# Fitting a nanobody to a helical protein surface

How can a binder cover exposed hydrocarbon while also satisfying the charged and polar groups beside it? That is the problem at this site on a pentatricopeptide repeat-containing protein from flowering plants (Mesangiospermae), where helices display leucine, methionine and phenylalanine among lysine, glutamate and serine. All structures and binding outcomes here are computed, not measured.

Target: MVKKAGKEEHHLWKKRDSAGSGQKALNLVRIVSGLPNEKEAVYGALDKWTAWEAEFPLIATSKALRILGKRKHWIRVIQVAKWMLSKGQGMTMGTFDILLLAFDMDRRVEEAESLWNMILHTHTRSISKRLFSRMISLYCHHDLPDKIIEVFADMEELGVKPDEDTVRKVAHAFQKLGEEEKQKLVLKKYLTRWKYIHLKGERVRVKRDPWDE

Starting nanobody: QVQLVESGGGSVQAGGSLRLSCAASGSRSRILIAGWFRQAPGKEREGVAALNAFLDITYYANSVKGRFTVSLDNAKNTVYLQMNSLKPEDTALYYCAANFRIAFDRNIFRFMKYWGQGTQVTVSA

Folding the sequences together gives this model.
């Protein structure tokens, strides 16, 4: 008898929770920017900020994270994102992306790895190309080529197509590891490009090897 | 192959203090979830204190809040329980537990994967 007839209750939540979210986001940014860098102060202020909300203000909080990220306030990004996660909110690829970026920029590689491993085990088929690129960029920035190769192997196994920037970072990682044949193979596999040639007055698209440039 | 080894238990008079330690070995990963449980004779095991090292959050049973402090030394991969203002009711076998993976669930005590064998704490009147 524990089941509820929740159909009509789900109906009540169709309205967007975006009204005034820009102003709420700016208010959140102002609050955290004025606080000491103490977890208890930040979490306490954010709990107070949400105390009168009927629902967790996810849109406003996500906007605040973007603002803090644009301002490169990485410690504040980490604090707000961790607070969201502590409330059972922000288990989304967007929140994970900006949190990983903040860990990268604040040089918290071990924390980024811990988060990444959780994402791999619990969200395996939902991992976006952007998150794979984020981790490969993080490991590139911190000069960990063997870990770049490990992440890329998972990316390929899951069928996620890398962008050109990612492919070049992977190729560079193979070069640093002395894997010249694998370097050439990854470039050939992913960076084949089309070129146009003229046949009988018409443009025809043909493949071009990335080496030919 | 992961082992958790508690130390620091013993006998103390009411009002006294003890510090329990729990060293993790056999893992190359750092502790991310850790906690302390206790079981008095004839009672069910209860969670006493826990921490989520990723979120920087600690949790305490109401009966120990303000008197006990849980902490983690990542360099030593060791979790501690500082027990102050001890009462006879705190007498129990204290267990360490940990996990090397992140969890975001609010019931952190249910995410313990590895367990120690326990250390006795006895508080005399």
């Amino acid at each position: 008898m524990v089941k509820k007839a929740g159909k009509e209750e789900h109906h009540l939540w169709k309205k967007r929770d975006s009204a005034g979210s820009g102003q709420k986001a700016l208010n959140l940014v102002r609050i955290v920017s004025g606080l000491p860098n103490e977890k208890e102060a930040v979490y306490g202020a954010l709990d107070k900020w949400t105390a009168w909300e009927a629902e967790f203000p996810l849109i406003a909080t996500s906007k605040a994270l973007r603002i803090l990220g644009k301002r490169k306030h990485w410690i504040r990004v980490i604090q707000v994102a961790k607070w969201m996660l502590s409330k059972g909110q922000g288990m989304t690829m967007g929140t994970f992306d900006i949190l990983l970026l903040a860990f990268d920029m604040d040089r918290r590689v071990e924390e980024a790895e811990s988060l990444w491993n959780m994402i791999l085990h619990t969200h395996t088929r939902s991992i976006s190309k952007r998150l794979f690129s984020r981790m490969i960029s993080l490991y590139c920035h911190h000069d960990l080529p063997d870990k770049i190769i490990e992440v890329f192997a998972d990316m390929e196994e899951l069928g996620v197509k890398p962008d050109e920037d990612t492919v070049r970072k992977v190729a560079h990682a193979f070069q640093k590891l002395g894997e010249e044949e694998k370097q050439k193979l990854v470039l050939k596999k992913y960076l084949t490009r089309w070129k146009y040639i003229h046949l009988k007055g018409e443009r025809v698209r043909v493949k071009r090897d990335p080496w030919d440039e | 192959q992961v082992q958790l080894v508690e130390s620091g238990g013993g006998s103390v008079q009411a009002g006294g203090s003890l510090r329990l330690s729990c060293a993790a070995s056999g893992s190359r990963s750092r502790i991310l979830i850790a906690g302390w449980f206790r079981q008095a004779p004839g009672k069910e095991r209860e969670g006493v204190a826990a921490l989520n090292a990723f979120l920087d959050i600690t949790y305490y049973a109401n009966s120990v809040k303000g008197r006990f402090t849980v902490s983690l030394d990542n360099a030593k991969n060791t979790v501690y329980l500082q027990m102050n203002s001890l009462k006879p009711e705190d007498t129990a076998l204290y267990y360490c537990a940990a996990n090397f993976r992140i969890a975001f669930d609010r019931n952190i005590f249910r995410f313990m994967k590895y367990w120690g064998q326990g250390t006795q704490v006895t508080v005399s009147a």

Numbering is sequential along each chain, rather than by an antibody scheme. Residues belong to the binder unless identified as the target's.

All three binding loops touch the site. In CDR1, R30 pairs with target E110. In CDR2, F54, L55 and D56 make backbone hydrogen bonds. In CDR3, R101, I102 and F104 rest against the target's helices. This design is the first running best.

## 1. I102V/R106L

I102 touches target S114, L115 and M118, while R106 grazes target S86 and K87. Would this variant be preferred over the running best?

Result: Yes, it is predicted to bind better and becomes the running best. V102 keeps target S114 and M118 but leaves L115, and L106 meets target G88. Smaller, uncharged side chains may fit more easily, though neither substitution is tested alone.

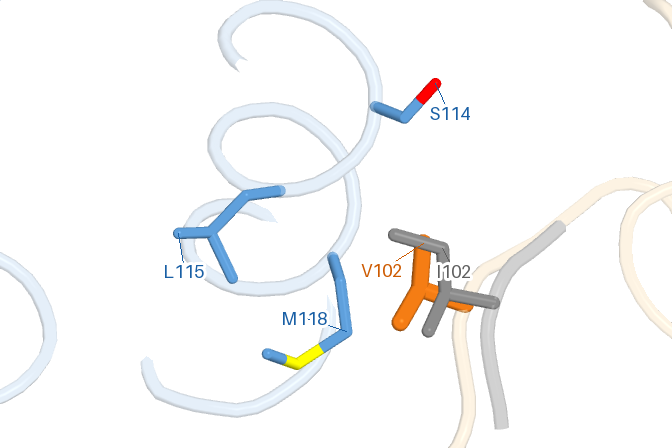
I102V beside target S114, L115 and M118, with the old side chain gray, the new one orange and target residues blue. Here and below, any dashes link polar atoms that lie close in one sampled model; the description keeps to bonds found in a majority of the models.

## 2. R101L

R101 now lies against target M118 and H121. In what direction, if any, would R101L move binding?

Result: Upward, in the prediction, so L101 is carried forward. It contacts target N117 and H121. Leucine may cover them without the cost of partly burying a charge. The gain comes despite losses elsewhere, including the R30 salt bridge.

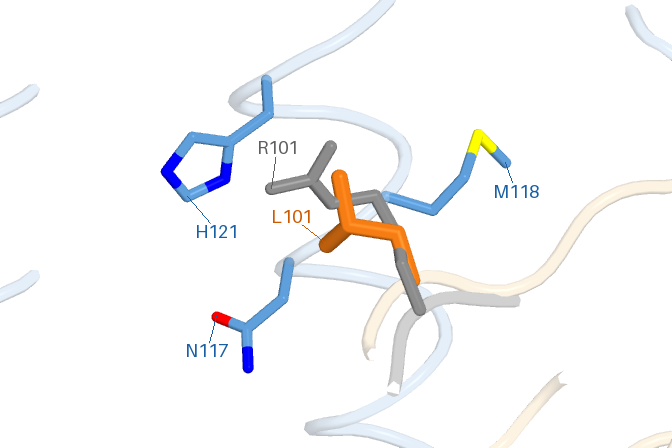
R101L with target N117, M118 and H121.

## 3. A103R/I108L

Neither A103 nor I108 touches the target consistently. Suppose both substitutions were present. Would this become a poorer binder?

Result: Yes, it is predicted to be poorer, and the running best stands. R103 only brushes target T122, L108 finds no lasting partner, and F104 adds target F96. These contacts do not explain the decline.

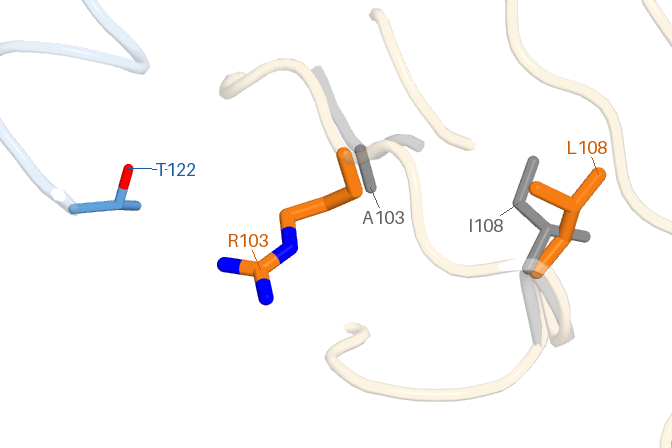
A103R/I108L with target T122.

## 4. L32Q/A103R/F111A

L32 rests on target S114, while the binder's A103 and F111 have no stable target partners. Would these substitutions likely compromise the binder's hold?

Result: Unlikely; the modelled hold tightens, and all three join the running best. Q32 hydrogen-bonds to target S114, and R30 regains its salt bridge. R103 and A111 make no lasting contact. An amide plausibly suits the serine hydroxyl better than leucine does, but its contribution is not isolated.

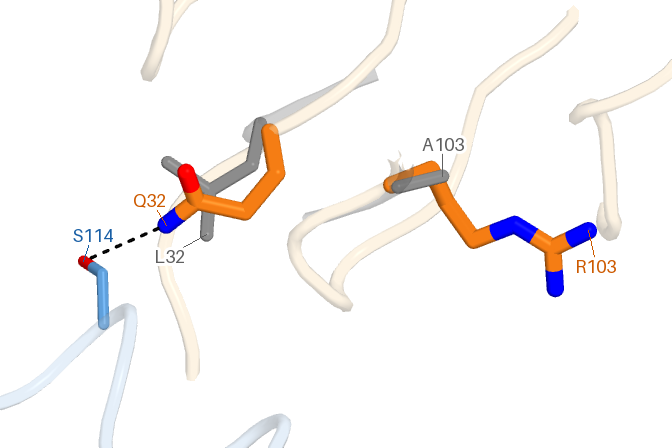
L32Q/A103R with target S114.

## 5. F100L

F100 only skims target N117. True or false: F100L strengthens binding.

Result: False; predicted binding is essentially unchanged, so F100 stays. L100 has no consistent target contact, suggesting that the ring adds little to the interface.

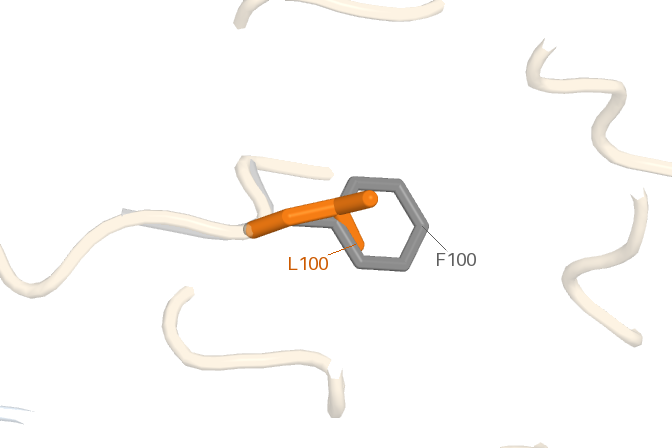
F100L, with no target residue close enough to draw.

## 6. Q32L/L55T/F104R

Q32 hydrogen-bonds to target S114, L55 touches target K82 and S86, and F104 sits against target L85, M91 and M118. Would this variant be preferred over the running best?

Result: No, the running best is predicted to bind far better and is kept. The variant cannot be placed reliably, so its contacts are unknown. Putting arginine's charge into a nonpolar patch is a plausible cause, although the other substitutions may also matter.

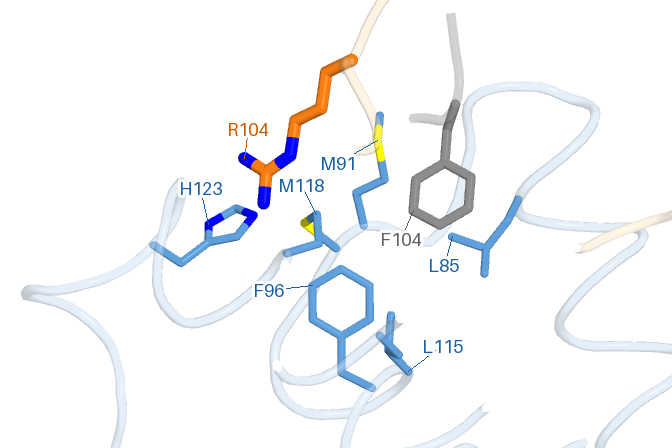
F104R laid onto the earlier design's pose, near target L85, M91, F96 and M118.

## 7. L101R/F104L/L106P

L101 contacts target N117 and H121, F104 covers target L85, M91 and M118, and L106 now leans on target K87. Which way, if any, would these substitutions move binding?

Result: Downward, by prediction, and none is retained. R101 hydrogen-bonds to target H121, L104 trades target L85 for F96, and P106 lacks a steady partner. Reversing the favorable R101L probably contributes, and proline may also constrain the loop.

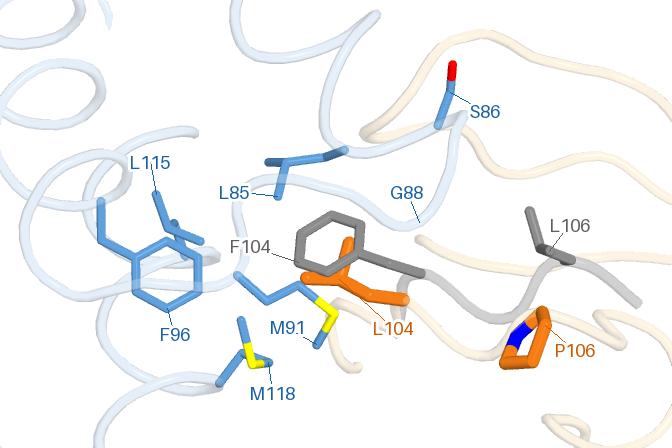
F104L/L106P with target L85, G88, M91, F96 and M118.

## 8. F54L/D105T

F54 nestles against target K82, F103 and L115, with a backbone hydrogen bond to that lysine. D105 has no regular contact. Suppose both were replaced. Would the binder be poorer?

Result: Yes, far poorer in the model, so the running best holds. L54 touches target S114, L115 and M118, losing target F103 and both interactions with K82. T105 remains unengaged. Leucine may be unable to fill the ring's space, though an effect of D105T on loop shape cannot be excluded.

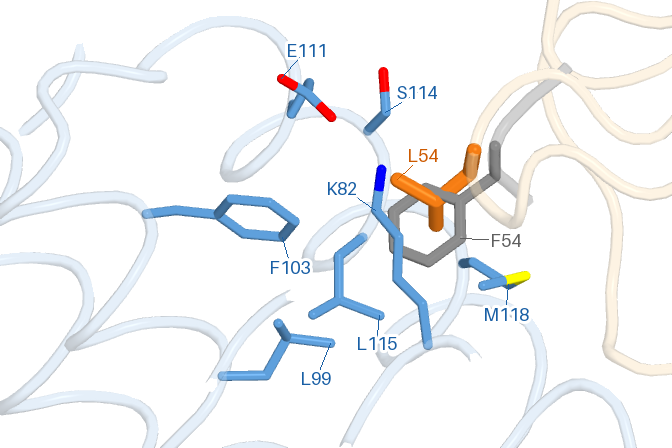
F54L among target K82, F103, S114, L115 and M118.

## 9. F100Y

F100 has just a glancing contact with target N117. True or false: adding a hydroxyl through F100Y strengthens binding.

Result: False; computed binding stays about the same, and F100 is retained. Tyrosine grazes the same residue. Together with F100L, this suggests a tolerant position at the interface's edge.

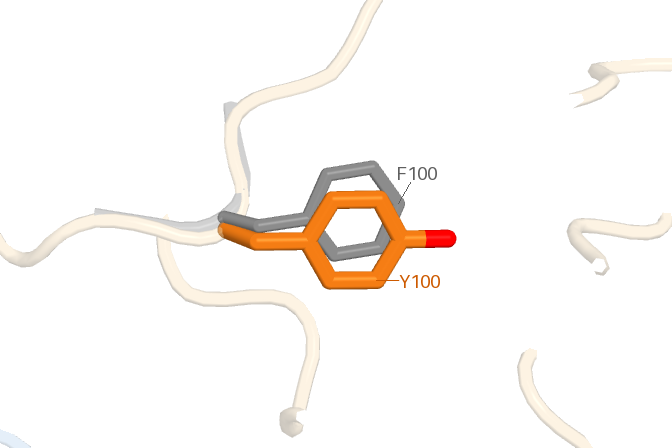
F100Y, with no target residue near enough to show.

## 10. F54Y/L55F/L106Q

F54 contacts target K82, F103 and L115; L55 meets target K82 and S86; L106 touches target K87. Would these substitutions likely compromise the hold?

Result: Yes, the predicted hold weakens, and the variant is set aside. Y54 leaves target F103 and L115 and hydrogen-bonds to the backbone of target E111. F55 adds target L85, and Q106 bonds to the target backbone at S86 and K87. New hydrogen bonds must compete with water and may not repay the lost nonpolar contact.

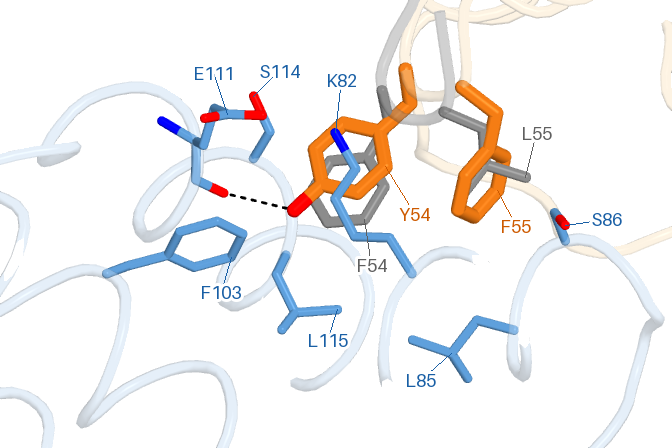
F54Y/L55F with target K82, L85, S86, F103, E111 and L115.

## 11. V102M/L106F

V102 sits against target S114 and M118, and L106 against target K87. Would this variant be preferred for engaging the target?

Result: No, the running best has much stronger predicted binding and remains. M102 additionally reaches target L115, while F106 has no stable contact. Crowding at position 102, the lost contact at 106, or both could be responsible.

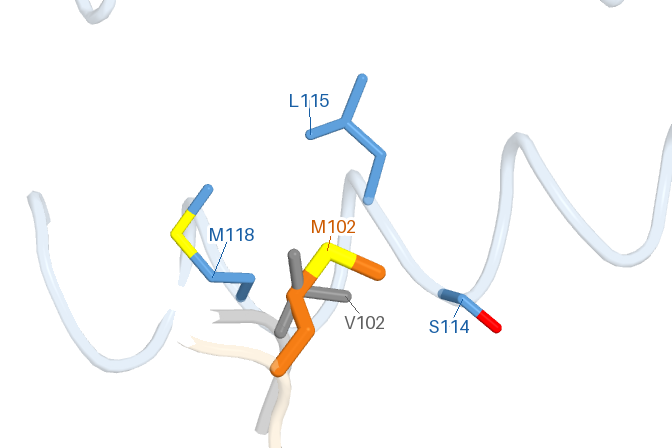
V102M beside target S114, L115 and M118.

## 12. F54Y/V102F/F104V

F54 touches target K82, F103 and L115; V102 meets target S114 and M118; F104 covers target L85, M91 and M118. In what direction, if any, would binding move?

Result: Sharply downward, in the model, so nothing is carried forward. Y54 loses target L115, which F102 now touches. V104 keeps only target M91, and Q32 loses its hydrogen bond. Shifting bulk from position 104 to 102 may uncover one patch while crowding another.

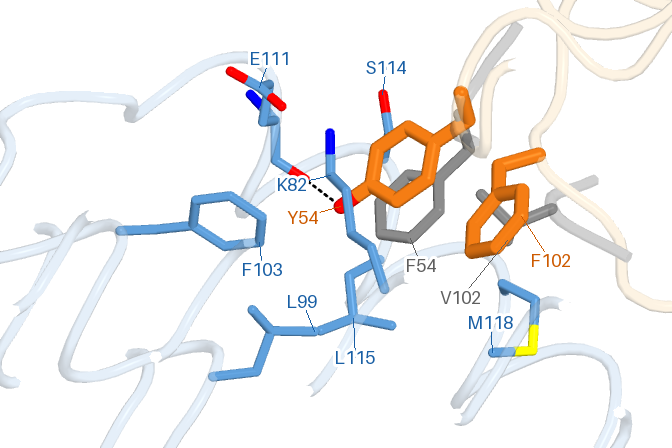
F54Y/V102F among target K82, F103, E111, S114, L115 and M118.

## 13. D56Y/V102I

D56 makes a salt bridge and a backbone hydrogen bond with target K39, while V102 contacts target S114 and M118. Suppose both substitutions were made. Would the binder be poorer?

Result: Yes, predicted binding is poorer, and the running best is unchanged. Y56 keeps the backbone bond and lies against the lysine but cannot pair with its charge. I102 reaches target L115, which F54 loses. Either the missing charge or competition for that leucine could account for the decline.

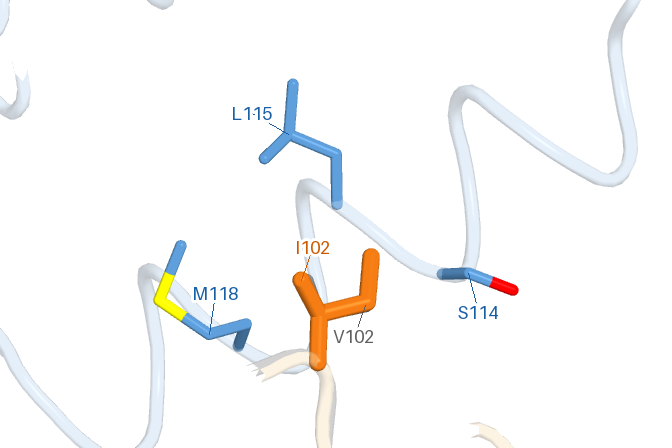
V102I with target S114, L115 and M118.

## 14. D56Q/I57D/F104Y

D56 pairs with target K39, I57 lightly touches target K39, Y43 and S86, and F104 rests on target L85, M91 and M118. Would these substitutions likely compromise the hold?

Result: Yes, the computed hold is far weaker, and none is adopted. D57 takes over the salt bridge, and Q56 keeps the backbone bond. Y104 retains the ring's partners and hydrogen-bonds to target H123. The contacts alone do not explain the loss, though a hydroxyl in largely nonpolar surroundings may be costly.

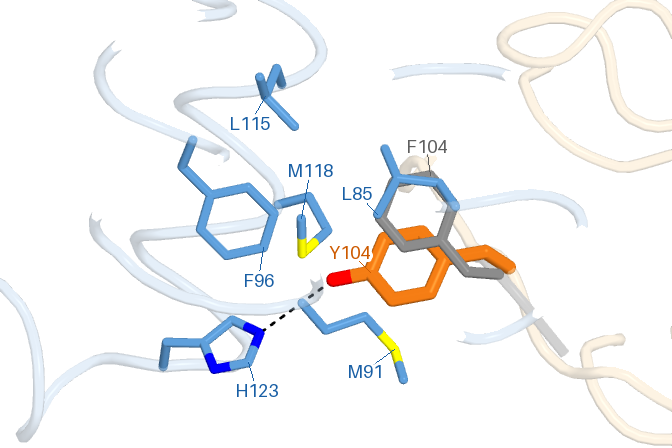
F104Y with target L85, M91, M118 and H123.

## 15. R30K/F54Y/L55R

R30 pairs with target E110, F54 contacts target K82, F103 and L115, and L55 lies against target K82 and S86. True or false: these substitutions strengthen binding.

Result: False; predicted binding is far weaker, and the running best stands. No dependable binding arrangement emerges. R55 might be repelled by target K82, and Y54 may fit poorly, but the three effects cannot be separated.

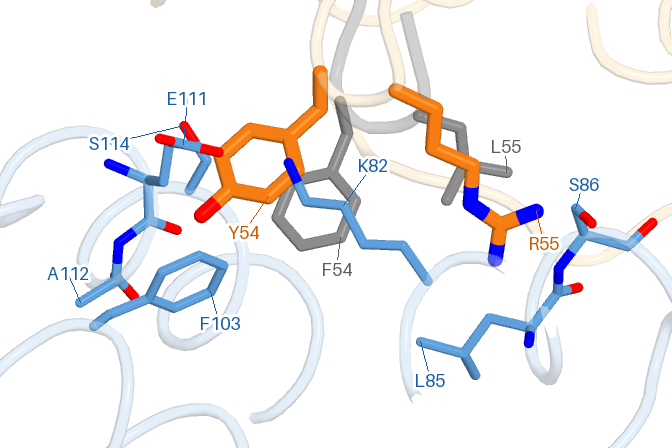
F54Y/L55R laid onto the earlier design's pose, near target K82, L85, S86, F103 and E111.

## What this target wants

The best design overall is variant 4, which carries L32Q/R101L/I102V/A103R/R106L/F111A and is predicted to bind far better than the start, with a confidently modelled interface.

Final sequence: QVQLVESGGGSVQAGGSLRLSCAASGSRSRIQIAGWFRQAPGKEREGVAALNAFLDITYYANSVKGRFTVSLDNAKNTVYLQMNSLKPEDTALYYCAANFLVRFDLNIFRAMKYWGQGTQVTVSA

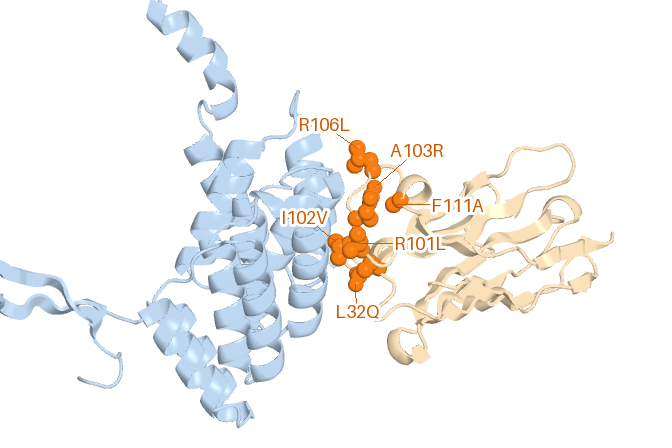
The whole final complex, with the target pale blue, the binder pale orange and side chains that differ from the start as orange spheres.

The predictions favor a nonpolar core built on two phenylalanines: F54 against target K82, F103 and L115, and F104 against target L85, M91 and M118. Alongside them, they favor a compact valine at 102 and leucines at 55, 101 and 106. Around this core, polar groups find matching partners: R30 with target E110, Q32 with target S114, and D56 with target K39. Position 100 accepts phenylalanine, leucine or tyrosine.

Most substitutions come in groups, so these preferences are largely inferred, and R101L is the only isolated gain. Within that limit, the predictions argue against shrinking either core ring or making it polar, enlarging residue 102, and trading nonpolar contact for extra hydrogen bonds.